Client: The target is a DUF3221 domain-containing protein from Eubacteriales, with this sequence: MKCCSYKKGIIVEINKDISDEFIFITIAEDVNNIYTFVRLVYSNATIILDCEYNEISVEQLDLGDTVFVYHSNIMTMSIPPQTQAYIIEVK

The starting design is an 89-residue minibinder: SKRRKRIIKRLKRIKKKYEKYLPKLFNKLDKLILKTDDEEDFGTGVRKLLWAAKLIKEHGENFQEWLNSGDSEAEFLNQIIDYVDEVSQ

In silico complex, binder last:
């Protein structure tokens, strides 16, 4: 059975320039270790929540924010791996 | 707690608005949210309920067709539905 992955990280990059449709959010478990990085694909199906479970916009995310993320089990073979974000919760 | 009560109050409005699209899922998630004394389980239930509501809102009339489409978000939502059904048996 496929399970989604749950990951905690710190936002180190938000890139709106690669795509008109998607926003790419890179998170790091350890900001000094690139092998802990994951690039998340944000889409209109992604929900972003604050610590009170209110929905917030992607424009309210900032570099350095600590987030908890549910993401797809399908990940690219790149460094960092890229995957679809389902739920992003800002701490 | 007061925080949980505030959150649950908001969820009631959201559940009422969207529950007709997945009545079994929303009812079971609501029950799990109300029963748990574990903060992580509470948060997991709330996140899943809110995400399901968002997907219903985004797809509108096409929600049921999209749910069966094989899209990755639809597959994840179907996994949540299946998990909740297993736990409640």
């Amino acid at each position: 059975m496929k399970c989604c992955s749950y990951k905690k990280g710190i936002i180190v990059e938000i890139n709106k320039d690669i795509s008109d449709e998607f926003i790419f959010i890179t998170i790091a478990e350890d900001v000094n270790n690139i092998y802990t990085f994951v690039r998340l694909v944000y889409s209109n199906a992604t929900i972003i929540l604050d610590c009170e479970y209110n929905e917030i916009s992607v424009e309210q995310l900032d570099l350095g924010d600590t987030v908890f993320v549910y993401h797809s089990n399908i990940m690219t073979m790149s460094i960092p791996p890229q995957t679809q974000a389902y739920i992003i919760e800002v701490k | 707690s007061k925080r949980r009560k505030r959150i649950i109050k908001r969820l009631k409005r959201i559940k009422k608005k969207y529950e007709k699209y997945l009545p079994k899922l929303f009812n079971k998630l609501d029950k799990l949210i109300l029963k748990t004394d574990d903060e992580e389980d509470f948060g997991t239930g709330v996140r899943k309920l809110l995400w399901a509501a968002k997907l219903i809102k985004e797809h509108g009339e096409n929600f049921q067709e999209w749910l069966n489409s094989g899209d990755s978000e639809a597959e994840f939502l179907n996994q949540i539905i299946d998990y909740v059904d297993e736990v409640s048996q």

How does it sit on the target?

Consultant: Every structure and binding outcome here comes from computation rather than experiment. Three binder helices meet the target. On helix 1, Arg3, Arg6, Ile7 and Arg10 engage the target loop from Cys51 to Asn54. Helix 3 lays Val46, Arg47, Leu50 and Trp51 across a largely hydrophobic surface that includes target Ile47, Leu49, Tyr53, Tyr70 and Ile87. On helix 5, Ser72, Glu73 and Phe76 gather around target Tyr86.

Client: In the first round, does R6Q strengthen binding to the target?

Consultant: No, predicted binding stays about the same. Binder Arg6 forms a salt bridge with target Glu52, whereas glutamine makes no lasting contact. That bridge seems dispensable, perhaps because binder Arg3 also pairs with Glu52. The starting design remains the current lead.

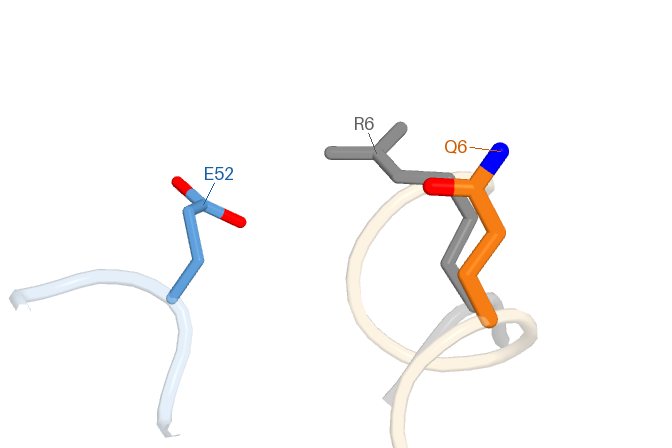
R6Q beside target Glu52, with the old side chain in gray, the new one in orange and the target in blue. The close-ups each come from a single predicted structure, whose polar contacts are dashed; the description keeps to bonds found in a majority of the models.

Client: Can S72D be regarded as beneficial for engaging the target?

Consultant: No, it is predicted to be inconsequential. The backbone hydrogen bond from binder Ser72 to target Tyr86 goes, and aspartate only grazes target Ile74 and Tyr86. New contacts elsewhere, including a hydrogen bond from binder Arg47 to target Tyr70, may compensate. Ser72 stays.

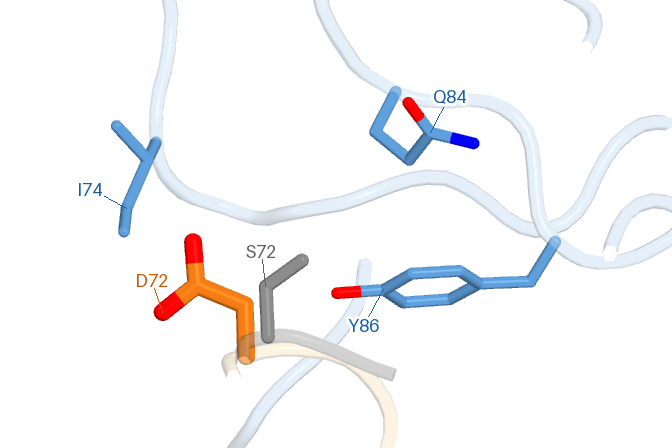
S72D with target Ile74, Gln84 and Tyr86.

Client: Is binding enhanced in the R3K variant?

Consultant: No, modelled binding is essentially unaltered. Like arginine, lysine hydrogen-bonds to the backbone of target Cys51 and rests against Glu52. The salt bridge to Glu52 disappears at little apparent cost, and Arg3 is retained.

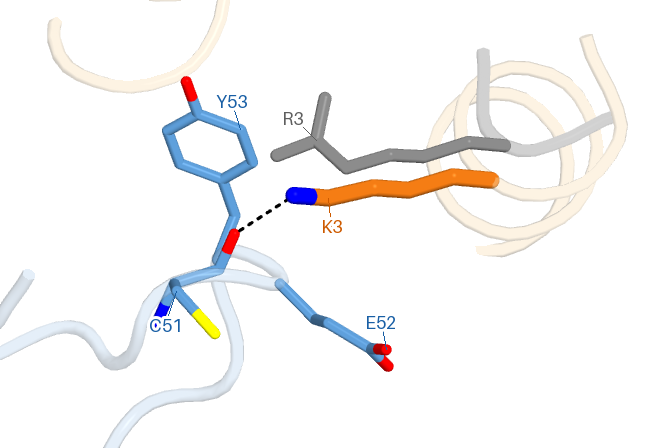
R3K with target Cys51, Glu52 and Tyr53.

Client: Is K48F expected to bind less well than the current lead?

Consultant: No, far better binding is predicted. Binder Lys48 has no stable partner, but phenylalanine nestles among target Met1, Cys3, Tyr70 and Ile87. An aromatic ring probably buries this nonpolar patch in a way that a flexible, charged side chain cannot. Binder Leu32, Asp41 and Thr44 also pick up contacts with target Met1. The K48F variant becomes the current lead.

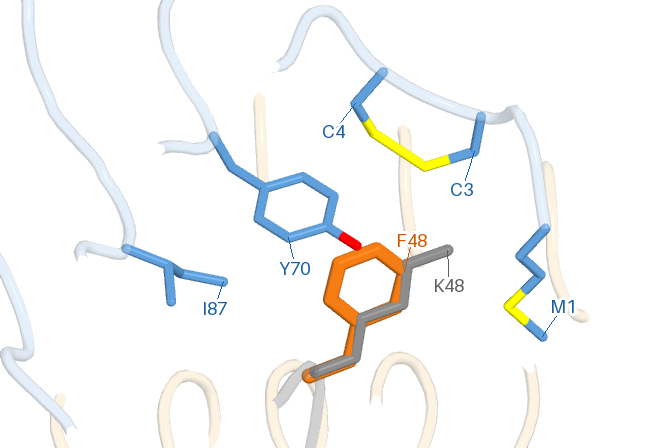
K48F with target Met1, Cys3, Cys4, Tyr70 and Ile87.

Client: Is Y83F an upgrade over that lead?

Consultant: No, it is predicted to be a sideways move. Binder Tyr83 touches target Met1 and Cys3 and hydrogen-bonds to the backbone of Lys2. Phenylalanine loses the bond but touches all three, suggesting that the hydroxyl adds little. Tyr83 stays.

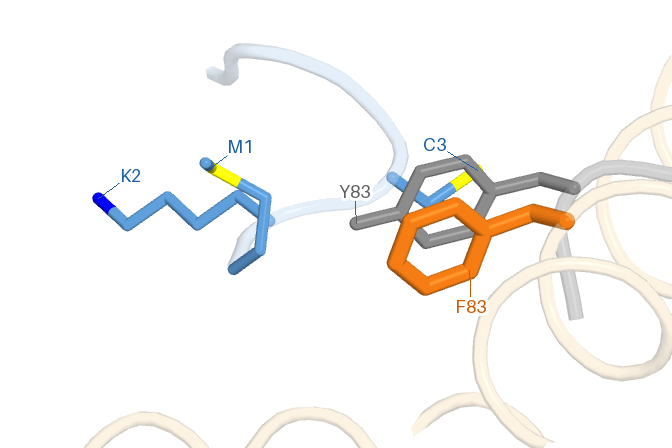
Y83F with target Met1, Lys2 and Cys3.

Client: Does R47W strengthen binding?

Consultant: No, predicted binding gets far weaker. Binder Arg47 runs along target Leu49, Tyr53 and Ile87, hydrogen-bonds to Tyr70 and forms a salt bridge with Glu89. Tryptophan reaches target Phe68 and hydrogen-bonds to Glu89, but gives up Leu49, the Tyr70 bond and the salt bridge. Binder Leu32 and Asp41 also let go of target Met1. The rigid, bulky ring may disturb how the helix sits, and the substitution is dropped.

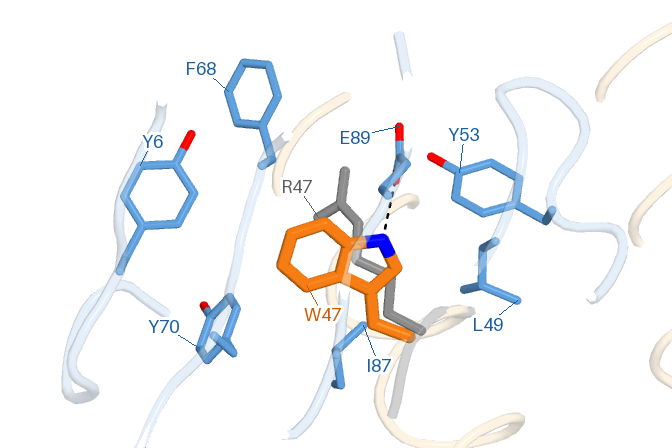
R47W with target Leu49, Tyr53, Phe68, Tyr70, Ile87 and Glu89.

Client: Can E73Q be regarded as beneficial?

Consultant: No, it is predicted to be detrimental. Binder Glu73 lies against target Ala45 and Tyr86, while glutamine keeps only Tyr86. Hydrogen bonds from binder Asp41, Ser72 and Tyr83 vanish too. This scattered loosening may account for the decline, though why so small a change causes it is unclear. Glu73 stays.

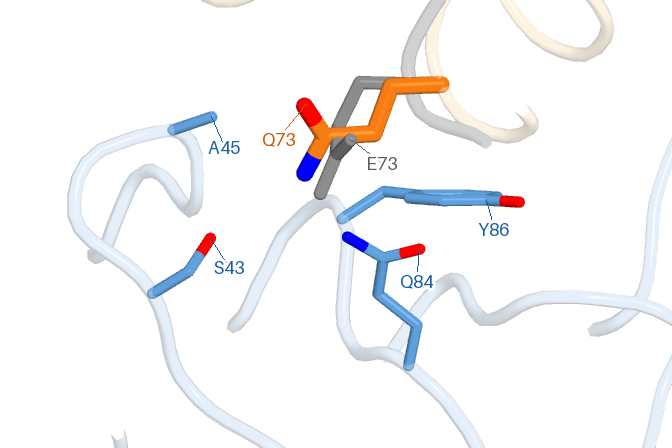
E73Q with target Ser43, Ala45, Gln84 and Tyr86.

Client: Is binding enhanced by R3M?

Consultant: No, computed binding is essentially unaltered. Methionine still leans on target Glu52, without arginine's salt bridge or its hydrogen bond to the Cys51 backbone. Neither polar interaction appears essential, and the lead is unchanged.

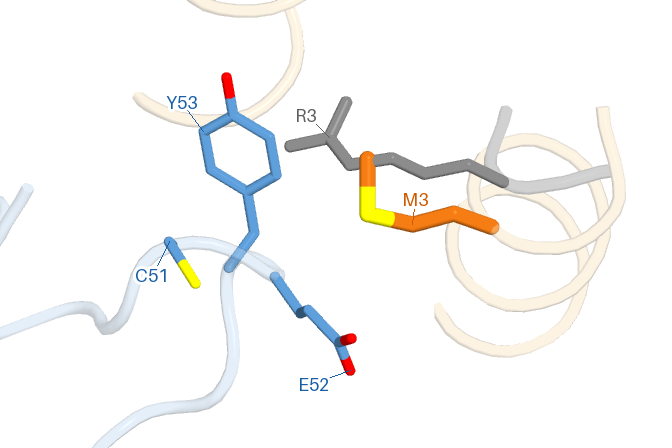
R3M with target Cys51, Glu52 and Tyr53.

Client: Would R3H be expected to bind less well than the current lead?

Consultant: Yes, weaker binding is predicted. Histidine touches and hydrogen-bonds to target Glu52, losing the salt bridge and the Cys51 bond. Methionine loses those harmlessly, so the local contacts don't explain the result. Binder Leu32 and Asp41 also part from target Met1, which may or may not matter. Arg3 stays.

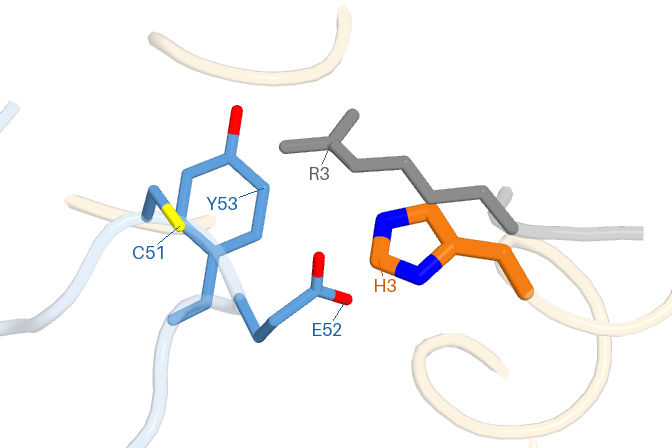
R3H with target Cys51, Glu52 and Tyr53.

Client: Is E73I an upgrade?

Consultant: No, the prediction is a sideways move. Isoleucine keeps target Ala45 and trades Tyr86 for Gln84. Elsewhere, contacts with target Met1 give way to ones between binder Phe76 and Gln79 and target Cys3. Glu73 is retained, but its charge seems unnecessary, so charge loss alone is unlikely to explain the glutamine result.

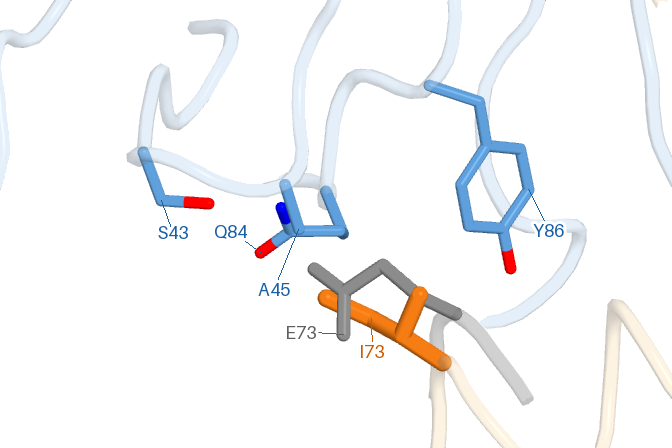
E73I with target Ser43, Ala45, Gln84 and Tyr86.

Client: Does F76I strengthen binding?

Consultant: No, modelled binding stays about the same. Binder Phe76 meets target Cys4, Tyr70 and Tyr86, whereas isoleucine meets Cys3 and Tyr86. Some contacts with target Met1 go, but binder Ile80 now reaches it and binder Gln79 reaches Cys3, possibly offsetting the missing ring. Phe76 stays.

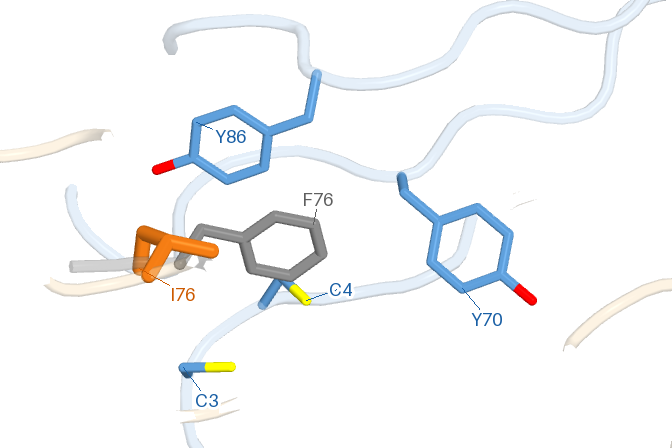
F76I with target Cys3, Cys4, Tyr70 and Tyr86.

Client: Can R10L be regarded as beneficial?

Consultant: No, it is expected to be detrimental. Binder Arg10 hydrogen-bonds to target Asn54 and to the backbone of Glu52 and Tyr53. Leucine's side chain has no donors and merely brushes Tyr53. Losing that hold on the loop is the likely cost, despite a new bond from binder Arg6 to the target Glu52 backbone. Arg10 is kept.

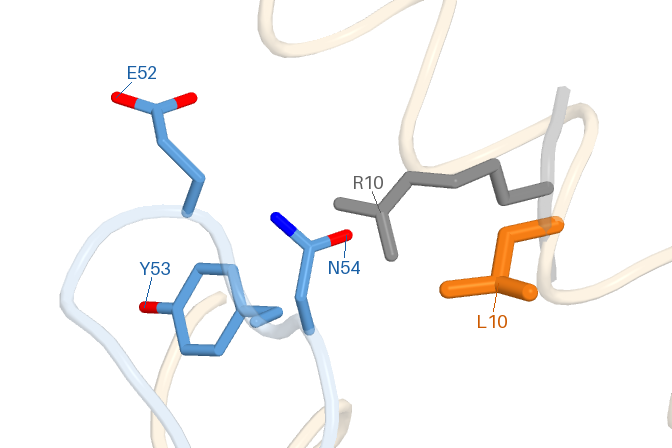
R10L with target Glu52, Tyr53 and Asn54.

Client: Is binding enhanced in the W51Y variant?

Consultant: Yes, predicted binding is enhanced. Binder Trp51 contacts target Ile47, Tyr86 and Ile87 and hydrogen-bonds to the backbone of Ala45 and Tyr86. Tyrosine keeps only the packing against Tyr86 and Ile87, but its neighbours gain: binder Lys54 bonds to the target Asn44 backbone, binder Ser72 bonds to target Gln84, and binder Phe76 reaches target Ile87. The smaller ring may let them settle closer, although binder Leu32 and Thr44 lose contacts. The current lead is now K48F/W51Y.

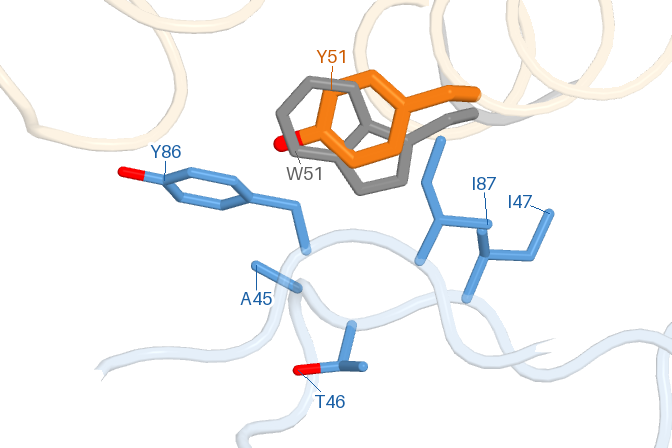
W51Y with target Ala45, Thr46, Ile47, Tyr86 and Ile87.

Client: Is F76V expected to bind less well than this lead?

Consultant: Yes, weaker binding is predicted. Binder Phe76 now spans target Cys4, Tyr70, Tyr86 and Ile87, while valine reaches only Cys3 and Tyr86. Binder Arg47 and Phe48 also lose some packing. Valine is probably too small for the space, even with a few gains nearby, so Phe76 stays.

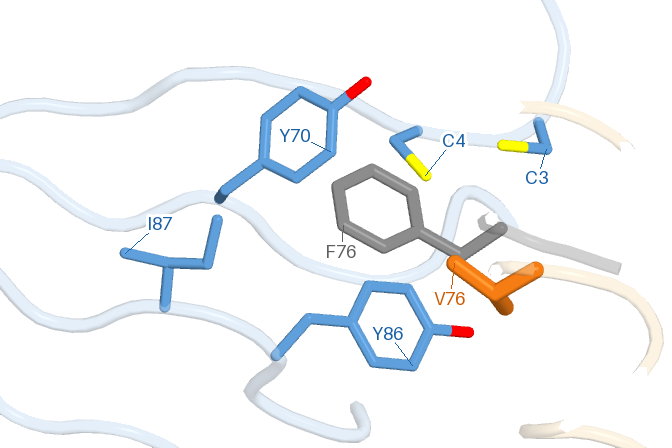
F76V with target Cys3, Cys4, Tyr70, Tyr86 and Ile87.

Client: Is R3K an upgrade when added to K48F/W51Y?

Consultant: No, it is again a predicted sideways move. Lysine preserves the bond to the target Cys51 backbone and the contact with Glu52, but not the salt bridge. Binder Tyr83 slips off target Lys2 without evident penalty. The lead keeps Arg3.

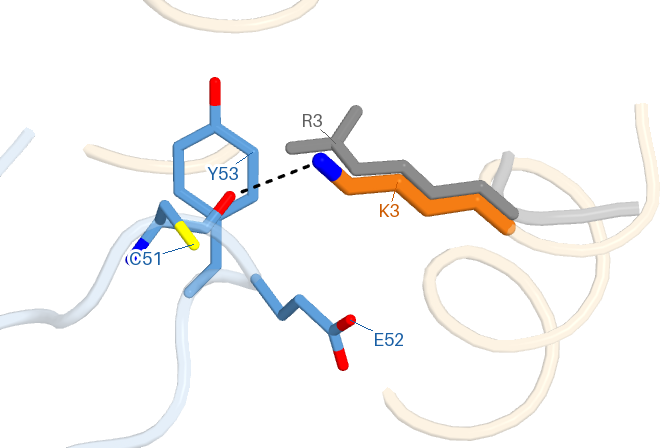
R3K with target Cys51, Glu52 and Tyr53.

Client: Does R47N strengthen binding?

Consultant: No, computed binding stays about the same. In this lead, binder Arg47 lies against target Leu49, Tyr53 and Phe68 and pairs with Glu89, but sits near the like charge of Lys91. Asparagine touches target Ile87 and hydrogen-bonds to Glu89, and binder Thr44 regains its bond to target Tyr70. Those gains and the relief of repulsion may balance the losses. Arg47 stays.

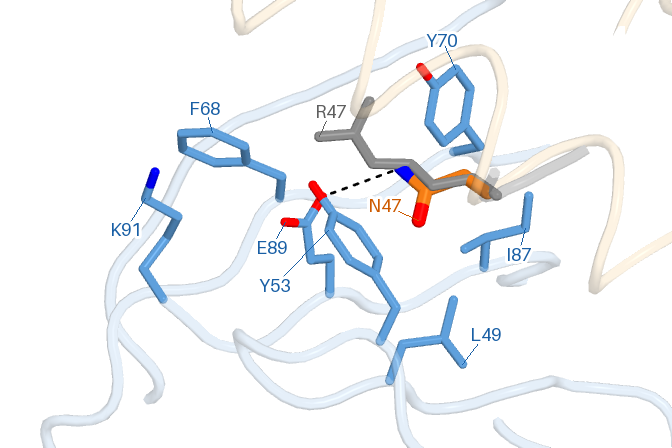
R47N with target Leu49, Tyr53, Phe68, Ile87, Glu89 and Lys91.

Client: Can V46A be regarded as beneficial?

Consultant: No, it is predicted to be inconsequential. Alanine touches target Tyr53 just as valine does, while binder Phe42 gains contact with that ring and binder Ile7 with target Glu52. Valine's extra bulk seems to matter little, and the lead is unchanged.

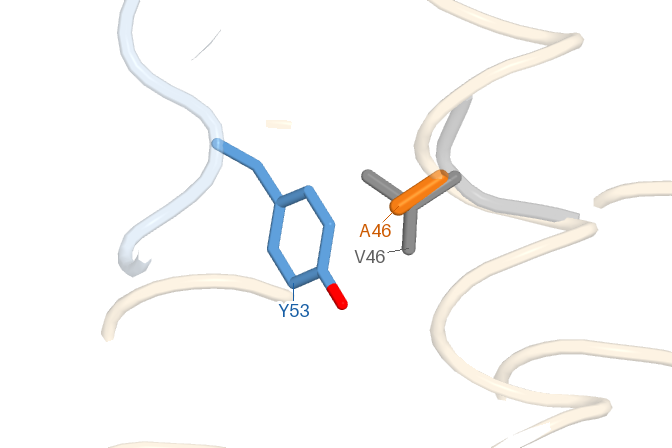
V46A with target Tyr53.

Client: Is binding enhanced by F76I now that the binder carries Tyr51?

Consultant: No, modelled binding is diminished. Isoleucine holds only target Tyr86, giving up Cys4, Tyr70 and Ile87. Binder Phe48 also loses target Cys3, and binder Ser72 its bond to target Gln84. The same substitution is neutral alongside Trp51, which suggests that the ring at 76 matters more once position 51 is smaller. Phe76 stays.

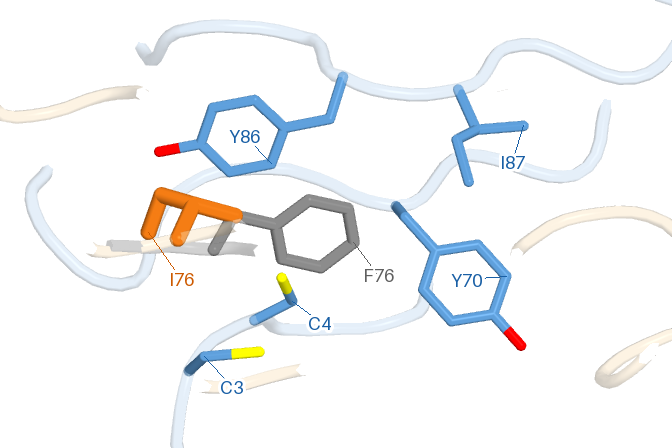
F76I with target Cys3, Cys4, Tyr70, Tyr86 and Ile87.

Client: Is R47L an upgrade over the current lead?

Consultant: No, a sideways move is predicted. Leucine lies against target Leu49, Tyr53, Tyr70, Ile87 and Glu89, with neither arginine's salt bridge to Glu89 nor its repulsion from Lys91. Nonpolar contact apparently serves about as well as the charge pair. The lead keeps Arg47.

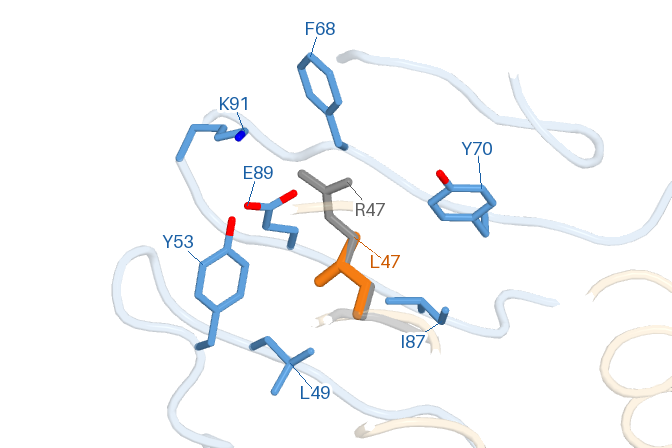
R47L with target Leu49, Tyr53, Tyr70, Ile87, Glu89 and Lys91.

Client: Which design ranks best overall?

Consultant: K48F/W51Y, which is predicted to bind far better than the start and has a confidently modelled interface. Its sequence is: SKRRKRIIKRLKRIKKKYEKYLPKLFNKLDKLILKTDDEEDFGTGVRFLLYAAKLIKEHGENFQEWLNSGDSEAEFLNQIIDYVDEVSQ

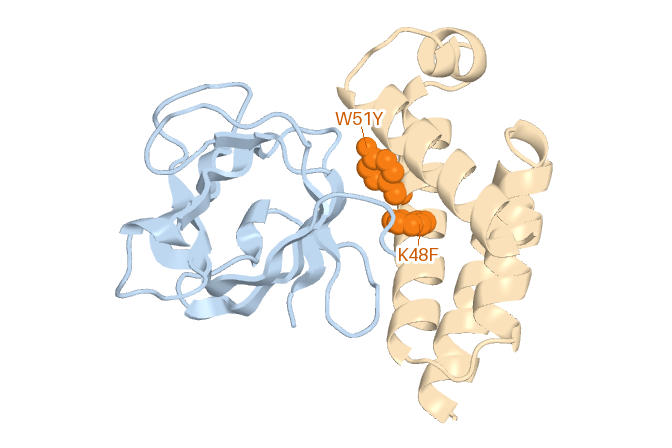
The whole final complex, with the target in pale blue, the binder in pale orange and the K48F/W51Y side chains as orange spheres.

Client: So what does this target want from a binder?

Consultant: The predictions favor an aromatic cluster around target Tyr70, Tyr86 and Ile87, extending to Cys3 and Cys4. Phenylalanine at binder position 48 brings the largest gain, tyrosine does better than tryptophan at 51, and with that tyrosine present, position 76 needs its phenylalanine more. They also favor binder Arg10, whose hydrogen bonds hold the target loop from Glu52 to Asn54. Binder Leu50 and Lys54 sit in the interface too, but no round varies them.

Other binder positions are more forgiving. Position 47 accepts arginine, leucine or asparagine, position 3 accepts arginine, lysine or methionine, and position 73 accepts glutamate or isoleucine. The individual substitutions at 6, 46, 72 and 83 change little. The predictions argue most strongly against tryptophan at 47, and also against leucine at 10, histidine at 3, glutamine at 73, and valine or isoleucine at 76 alongside Tyr51.